# Design review: a minibinder for a Campylobacterota acyl-CoA thioesterase

The target was an acyl-CoA thioesterase from a Campylobacterota bacterium.

Target sequence: MRYLSIRNRVYPKNLNPNGYAFGGFIMAEMDKAASIMVEEVMHGKAVTVFVDNLHFQHPVRNGDIISIYAEVTKIGKTSITLHISFETRCVISRDEYSVCDALFVFVAINDQNKPIPIRPLLRDNIPDYIQALVSK

Starting binder: GYSFRIIFFGFPAEEILQILIAKFEKLGLNSEQAWDVIVLVFELLQVKLKGAYKNPEEVLKEFRKTLKEEGFSEEEIEELSEAMREILKKFFG

Computed backbone of the complex, before any changes:
Amino acid sequence: MRYLSIRNRVYPKNLNPNGYAFGGFIMAEMDKAASIMVEEVMHGKAVTVFVDNLHFQHPVRNGDIISIYAEVTKIGKTSITLHISFETRCVISRDEYSVCDALFVFVAINDQNKPIPIRPLLRDNIPDYIQALVSK
Amino acid sequence: GYSFRIIFFGFPAEEILQILIAKFEKLGLNSEQAWDVIVLVFELLQVKLKGAYKNPEEVLKEFRKTLKEEGFSEEEIEELSEAMREILKKFFG
């Protein structure tokens, strides 16, 4: 039940001197993709707490098309956990590769930056698989 | 056997995890319990950094309250609080 959050082309400004996308760029795009999915699921404010199990498996090069998918895997009391999949398609071969997968954890917060419950913030039209995560 | 590779907003969290894992092993927590505690610890550290709480004692009070609400035993709460107190000292003196 993956949500396509970001699809974009990689440009020279995103590359290190060897022609590969910076790890920091990849992490930032994954965080942005995760935050977009959080916004699709709940109203209010949330911030990234931590990232778990981040492992780079394939380089990203100039001109690649990147696709970043998000899936909610857990709804805690004040936190939401997402699995983020970063994929690239080589501009020449058109072969597709998994670049990175990771878990991103967000916490819902109020205007005083205190954690608040997720469940009252959930939108009415969230996907069925997410509704199943919040049942009980 | 606990295995985590956490990045806490630009900082490797190795010291925090070592402190927590020692308690998880002593208490025999399952993987879901361990994950829930890790999320709570980093969540509270993150919001403390953002100014949600004035001092470490407020953070510890919220930590203990949440563990009780989640059904941890008094023994588990005391051991995990000991770890949280050590962690708060490392970050906030």

All structures and binding outcomes here were computed by a predictive model, and none was measured experimentally.

## Round 1: F42L

Binder Phe42, on helix 2, lay against target Phe50. With leucine there, predicted binding was essentially unchanged, and the starting design remained the reference. Leu42 still reached Phe50, although binder Ile38 lost touch with that ring and binder Val39 with target Val105. An aromatic side chain appeared unnecessary at position 42.

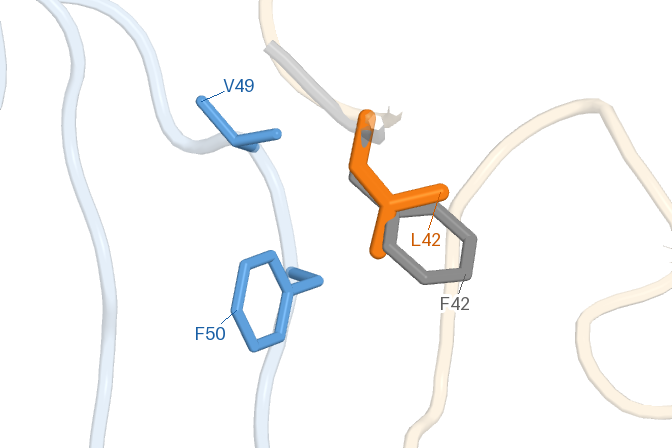
F42L beside target Val49 and Phe50, with the old side chain gray, the new one orange and target residues blue. Only one of the repeated predictions is pictured each time, with dashes for its possible hydrogen bonds; the discussion ignores those that don't recur across predictions.

## Round 2: I7Y + Q46W

Binder Ile7 touched target Leu54 and shared a backbone hydrogen bond with Val51, while binder Gln46 hydrogen-bonded to the backbone of target Thr48. Predicted binding improved, and this variant became the reference.

Tyr7 kept both of isoleucine's interactions. Trp46 traded the hydrogen bond for packing against target Val47, Val49, Ile109 and Asn113. Binder Glu32 gained a salt bridge to target Lys74, while binder Lys50 and Ala52 lost contacts around Asn113. Covering a largely nonpolar patch with the broad indole ring plausibly helped, but neither change was tested alone.

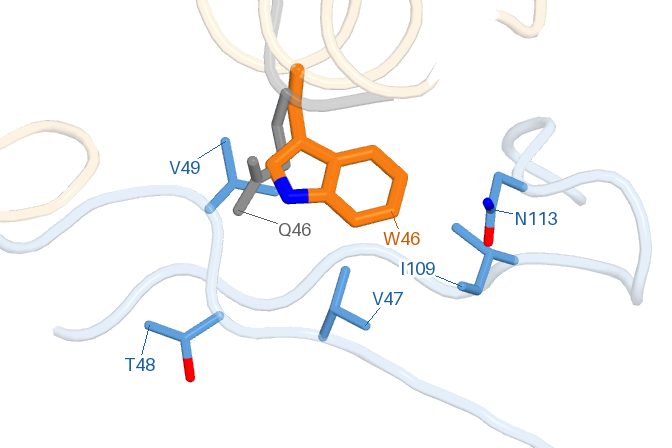
Q46W with target Val47, Thr48, Val49, Ile109 and Asn113.

## Round 3: F42E + E43A + A52L + E69D

Binder Phe42 rested on target Phe50, and Glu43 hydrogen-bonded to target Thr78 while touching Val107 and Pro115. Binder Ala52 met target Lys114, and Glu69 paired with target Lys77. Predicted binding was much weaker, so the reference stood. No reliable complex was modelled. A charge beside Phe50 and the loss of Glu43's hydrogen bond were both plausible causes.

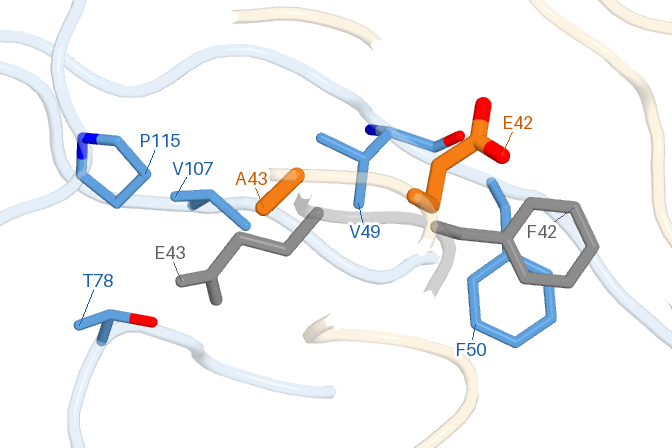
E43A and F42E near target Val49, Phe50, Thr78, Val107 and Pro115.

## Round 4: G1S + F9Q + A52G + E78D

Of these binder residues, only Ala52 had a steady target contact, with Lys114. The combination was expected to enhance affinity, and all four changes entered the reference. Gln9 grazed target Val49, while Ser1, Gly52 and Asp78 made no lasting contact. The interface offered no clear explanation for the gain.

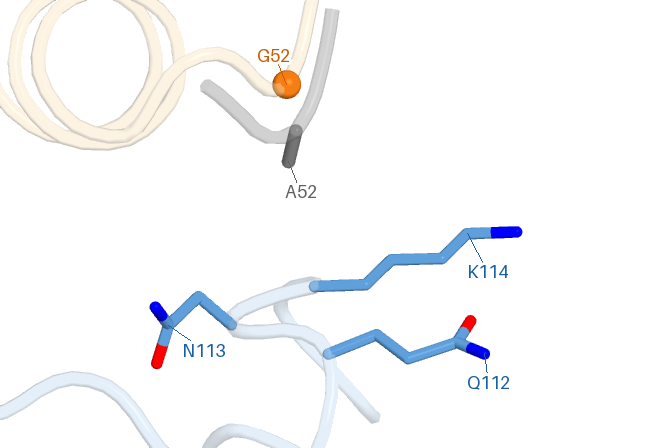
A52G beside target Gln112, Asn113 and Lys114.

## Round 5: F4M + I6T + F8I + E69Q

In the binder's N-terminal loop, Phe4 brushed target Asp52, Ile6 lay on Phe50 and Asp52, and Phe8 met Val49. On helix 3, Glu69 formed its salt bridge with target Lys77. Predicted binding fell sharply, and the changes were dropped. The binder's placement became uncertain, perhaps because reduced nonpolar coverage coincided with the loss of a charge pair.

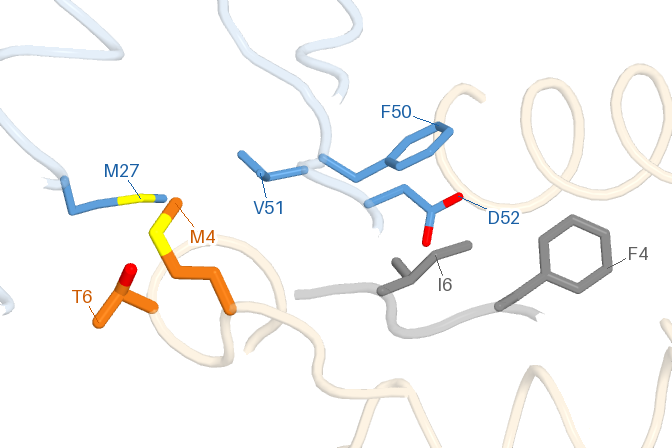
I6T and F4M, overlaid on the reference pose, near target Met27, Phe50, Val51 and Asp52.

## Round 6: W35F

Binder Trp35, on helix 2, spanned target Phe50, Asp52, Lys74 and Val105. Phenylalanine was expected to reduce affinity greatly and was not kept. This change alone left no dependable binding pose, suggesting that a smaller ring could not bridge the surface that tryptophan covered.

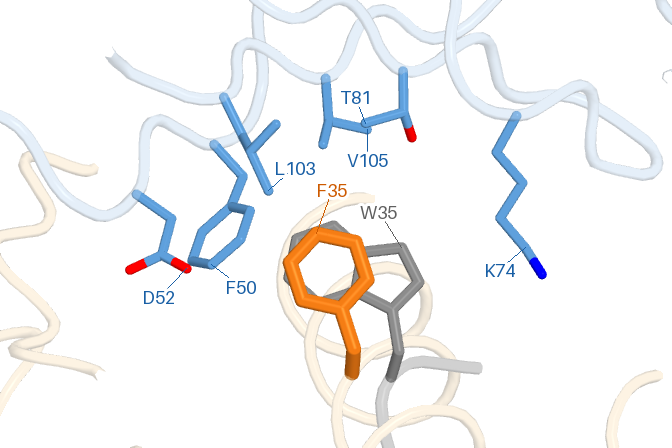
W35F among target Phe50, Asp52, Lys74, Thr81, Leu103 and Val105.

## Round 7: F8P

Binder Phe8 sat against target Val49, directly after the backbone link between binder Tyr7 and target Val51. With proline, predicted binding was far weaker, and Phe8 stayed. The model could not settle on a complex. Proline removes both the aromatic ring and a backbone NH, and its rigidity may have distorted the neighboring pairing.

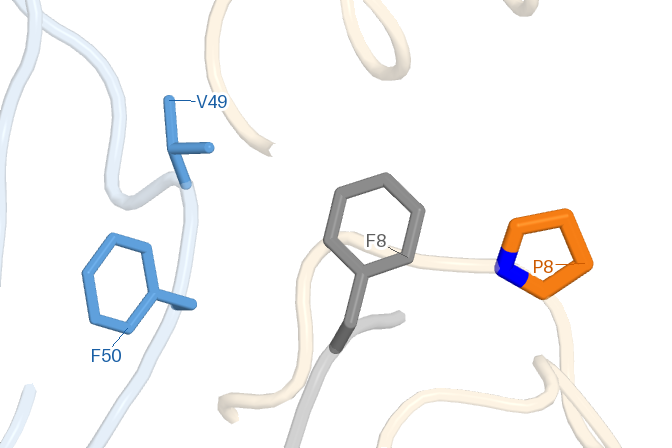
F8P, overlaid on the reference pose, beside target Val49 and Phe50.

## Round 8: K50M

Binder Lys50, late in helix 2, only grazed target Asn113. Methionine greatly reduced predicted binding and was discarded. Met50 made the same faint contact, so the contacts did not account for the loss. The lysine's charge may have mattered in some less direct way.

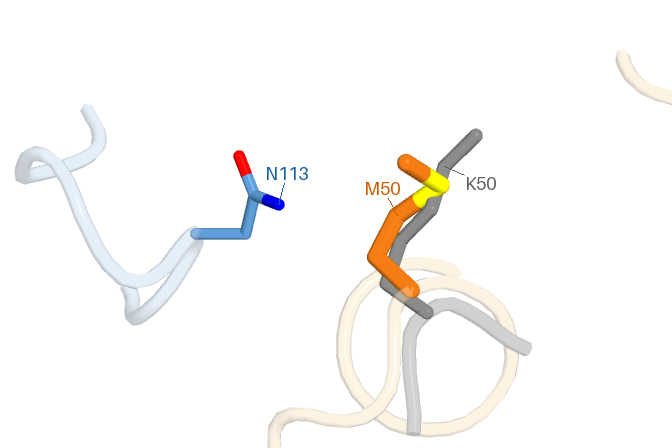
K50M next to target Asn113.

## Round 9: F4N + Y7M + V39P + E43Q

Binder Phe4 and Tyr7 lined the target stretch from Val51 to Leu54. On helix 2, Val39 touched target Phe50 and Val105, and Glu43 engaged Thr78, Val107 and Pro115. The set was expected to reduce affinity severely, leaving the reference in place. No trustworthy pose emerged. Proline within the main contact helix was a likely culprit, though its effect was not isolated.

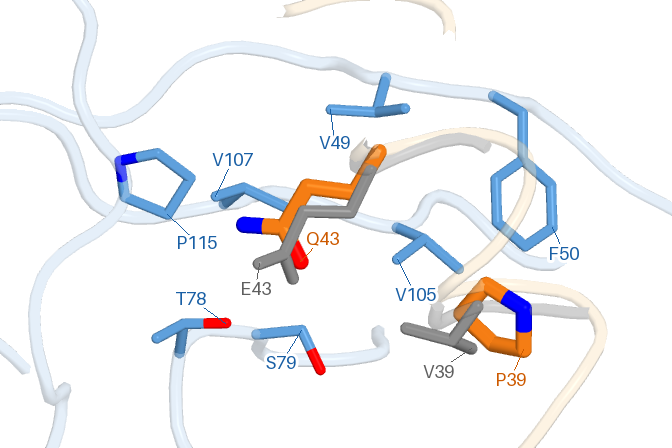
E43Q and V39P, overlaid on the reference pose, near target Phe50, Thr78, Val105, Val107 and Pro115.

## Round 10: R5N + E32D

Binder Arg5 hydrogen-bonded through its backbone to target Asp52 and Asn53, and Glu32 formed a salt bridge with target Lys74. Predicted binding stayed about level, and neither change was adopted. Asn5 preserved the backbone bonds and added a hydrogen bond to the backbone of target Leu54, while the shorter Asp32 scarcely reached Lys74. Either these differences mattered little or they offset each other.

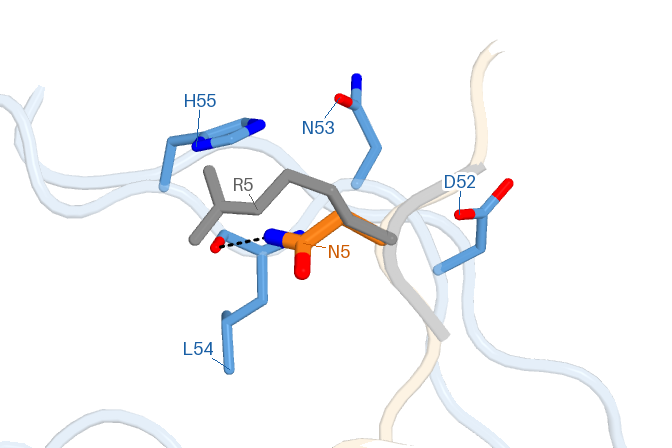
R5N alongside target Asp52, Asn53, Leu54 and His55.

## Round 11: F4M + I38P + V39F + E69R

Binder Ile38 and Val39 both contacted target Phe50, with Val39 also on Val105. Binder Phe4 skimmed target Asp52, and Glu69 paired with target Lys77. A steep drop in predicted binding ruled out this set, and no convincing complex remained. Proline could have broken the helix, phenylalanine crowded Phe50, or arginine repelled Lys77.

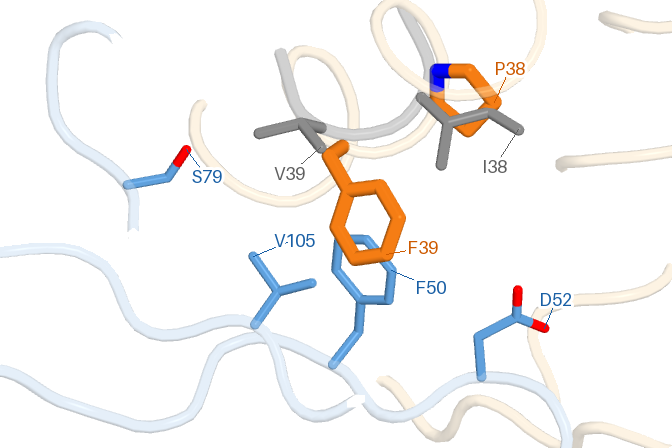
V39F and I38P, overlaid on the reference pose, near target Phe50, Asp52, Ser79 and Val105.

## Round 12: R5N + Y7F

Binder Arg5 and Tyr7 made backbone hydrogen bonds along target Val51 to Asn53, and Tyr7 also leaned on Leu54. Predicted binding was effectively unchanged, so the reference was retained. Asn5 again bonded to the backbone of target Leu54, and Phe7 reproduced tyrosine's contacts. The hydroxyl seemed dispensable, as fits a segment held largely through its backbone.

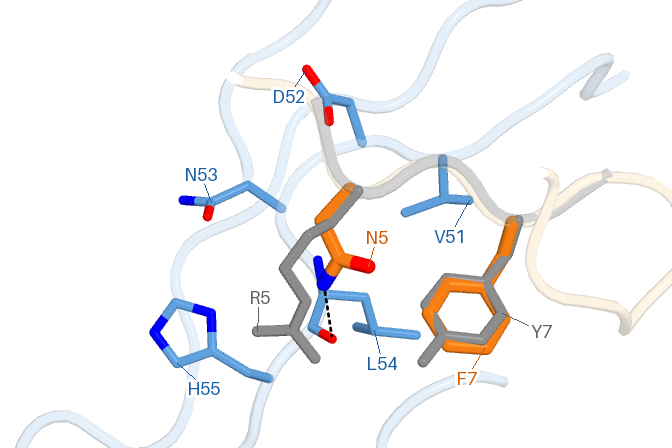
R5N and Y7F along target Val51 to His55.

## Round 13: R5I + E32R + D36T + I38V

Binder Glu32 and Asp36 both formed salt bridges with target Lys74. Binder Arg5 bonded to target Asp52 and Asn53, and Ile38 touched Phe50. The variant was set aside because predicted binding was greatly reduced. Its pose was unresolved. Removing both acids and putting a positive charge near Lys74 may have been responsible, though the other changes could have contributed.

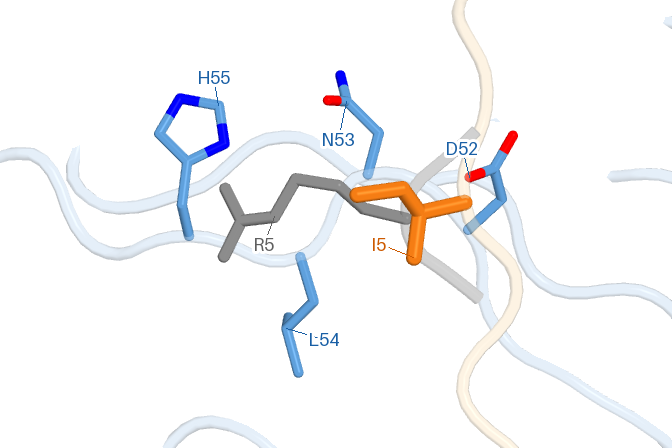
R5I, overlaid on the reference pose, beside target Asp52 to His55.

## Round 14: F4E + D36A

Binder Phe4 made glancing contact with target Asp52, and Asp36 paired with target Lys74. Together the changes made predicted binding much weaker, and both were rejected. The binder no longer had a well-defined position. Glutamate may have repelled Asp52, and alanine could not maintain the salt bridge, but the two effects were not separated.

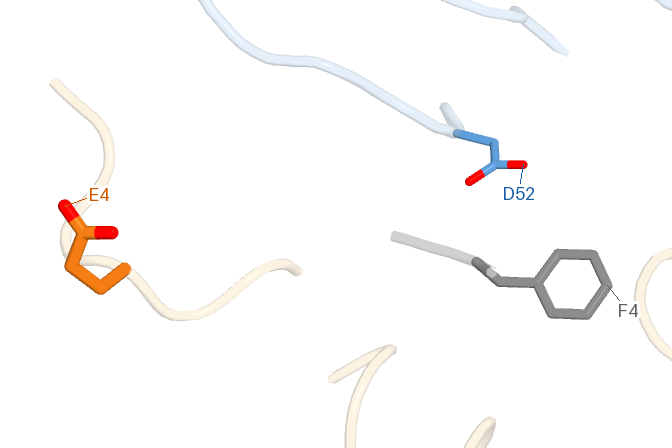
F4E, overlaid on the reference pose, next to target Asp52.

## Round 15: W35R + V39L + W46Q + K50Q

Along binder helix 2, Trp35 and Val39 covered target Phe50 and Val105, Trp46 lay on the patch around target Val49 and Ile109, and Lys50 brushed target Asn113. These changes were expected to weaken affinity drastically, and none was carried forward. No credible pose was found. Replacing both tryptophans with polar residues probably removed too much packing, and positions 35 and 50 had each already been sensitive alone.

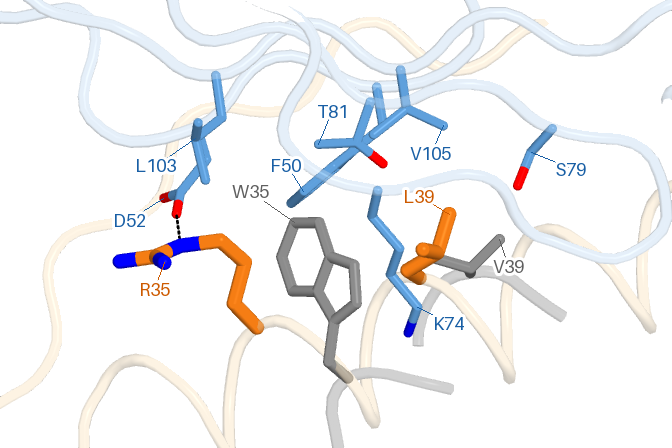
W35R and V39L near target Phe50, Asp52, Lys74 and Val105.

## Round 16: V47A

Binder Val47, on helix 2, rested against target Pro115. Predicted binding was stronger with alanine, which joined the reference. Ala47 still touched Pro115, binder Lys50 regained its backbone hydrogen bond to target Asn113, and binder Tyr53 now met target Lys114. The smaller side chain may have let the end of the helix settle closer to this loop.

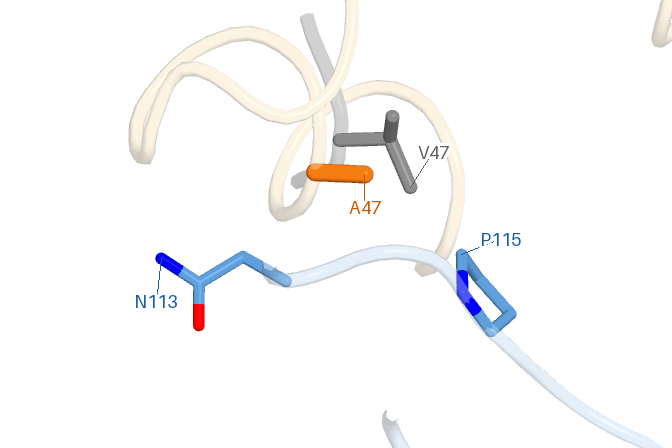
V47A beside target Asn113 and Pro115.

## Round 17: F42W

Binder Phe42 still lay on target Phe50. Tryptophan reduced predicted binding substantially, so phenylalanine was kept. Trp42 also touched Phe50, leaving no lost contact to explain the result. Since leucine had been tolerated, the larger ring may simply have fitted poorly.

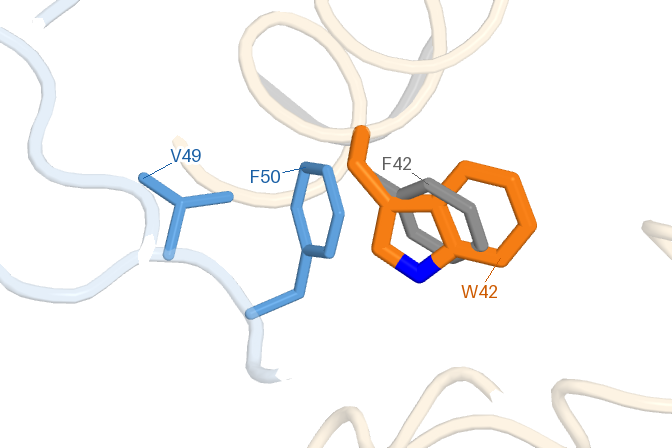
F42W against target Val49 and Phe50.

## The best design

The reference from round 16 was best overall, carrying G1S + I7Y + F9Q + Q46W + V47A + A52G + E78D. Its interface was modelled with confidence, and its predicted binding was far stronger than the starting design's.

Final binder: SYSFRIYFQGFPAEEILQILIAKFEKLGLNSEQAWDVIVLVFELLWAKLKGGYKNPEEVLKEFRKTLKEEGFSEEEIDELSEAMREILKKFFG

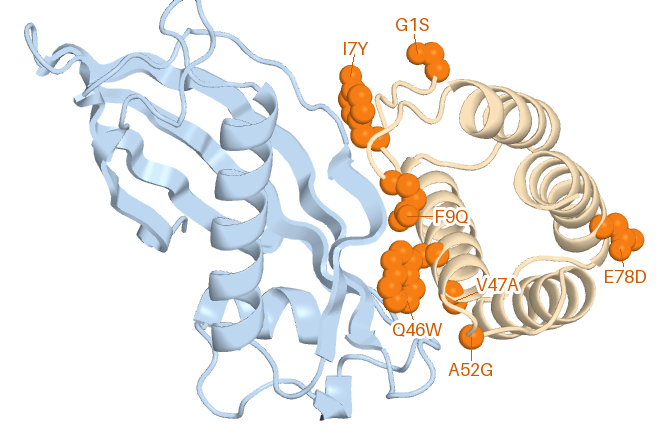
The final complex, with the target pale blue, the binder pale orange and changed side chains as orange spheres.

## What this target wants

The predictions favored nonpolar coverage of target Phe50 by binder Ile6, Trp35, Ile38, Val39 and Phe42. Size mattered: position 35 preferred tryptophan to phenylalanine, whereas position 42 accepted phenylalanine or leucine but not tryptophan. Further along the helix, they favored alanine at 47 against target Pro115 and lysine over methionine at 50. Trp46, over target Val47, Val49 and Ile109, was favored in combination with Tyr7.

The modelled interface also used backbone bonds from binder positions 5 and 7 to target Val51 through Asn53, with Phe8 on Val49. Arginine or asparagine served at 5, and tyrosine or phenylalanine at 7. Binder Asp36, Glu43 and Glu69 met target Lys74, Thr78 and Lys77 respectively. Every variant altering these three acids had much weaker predicted binding, though always alongside other changes.

The predictions argued against proline at 8 and, less directly, against proline within helix 2, charges in the packing around Phe50, and positive residues facing the target's Lys74 and Lys77.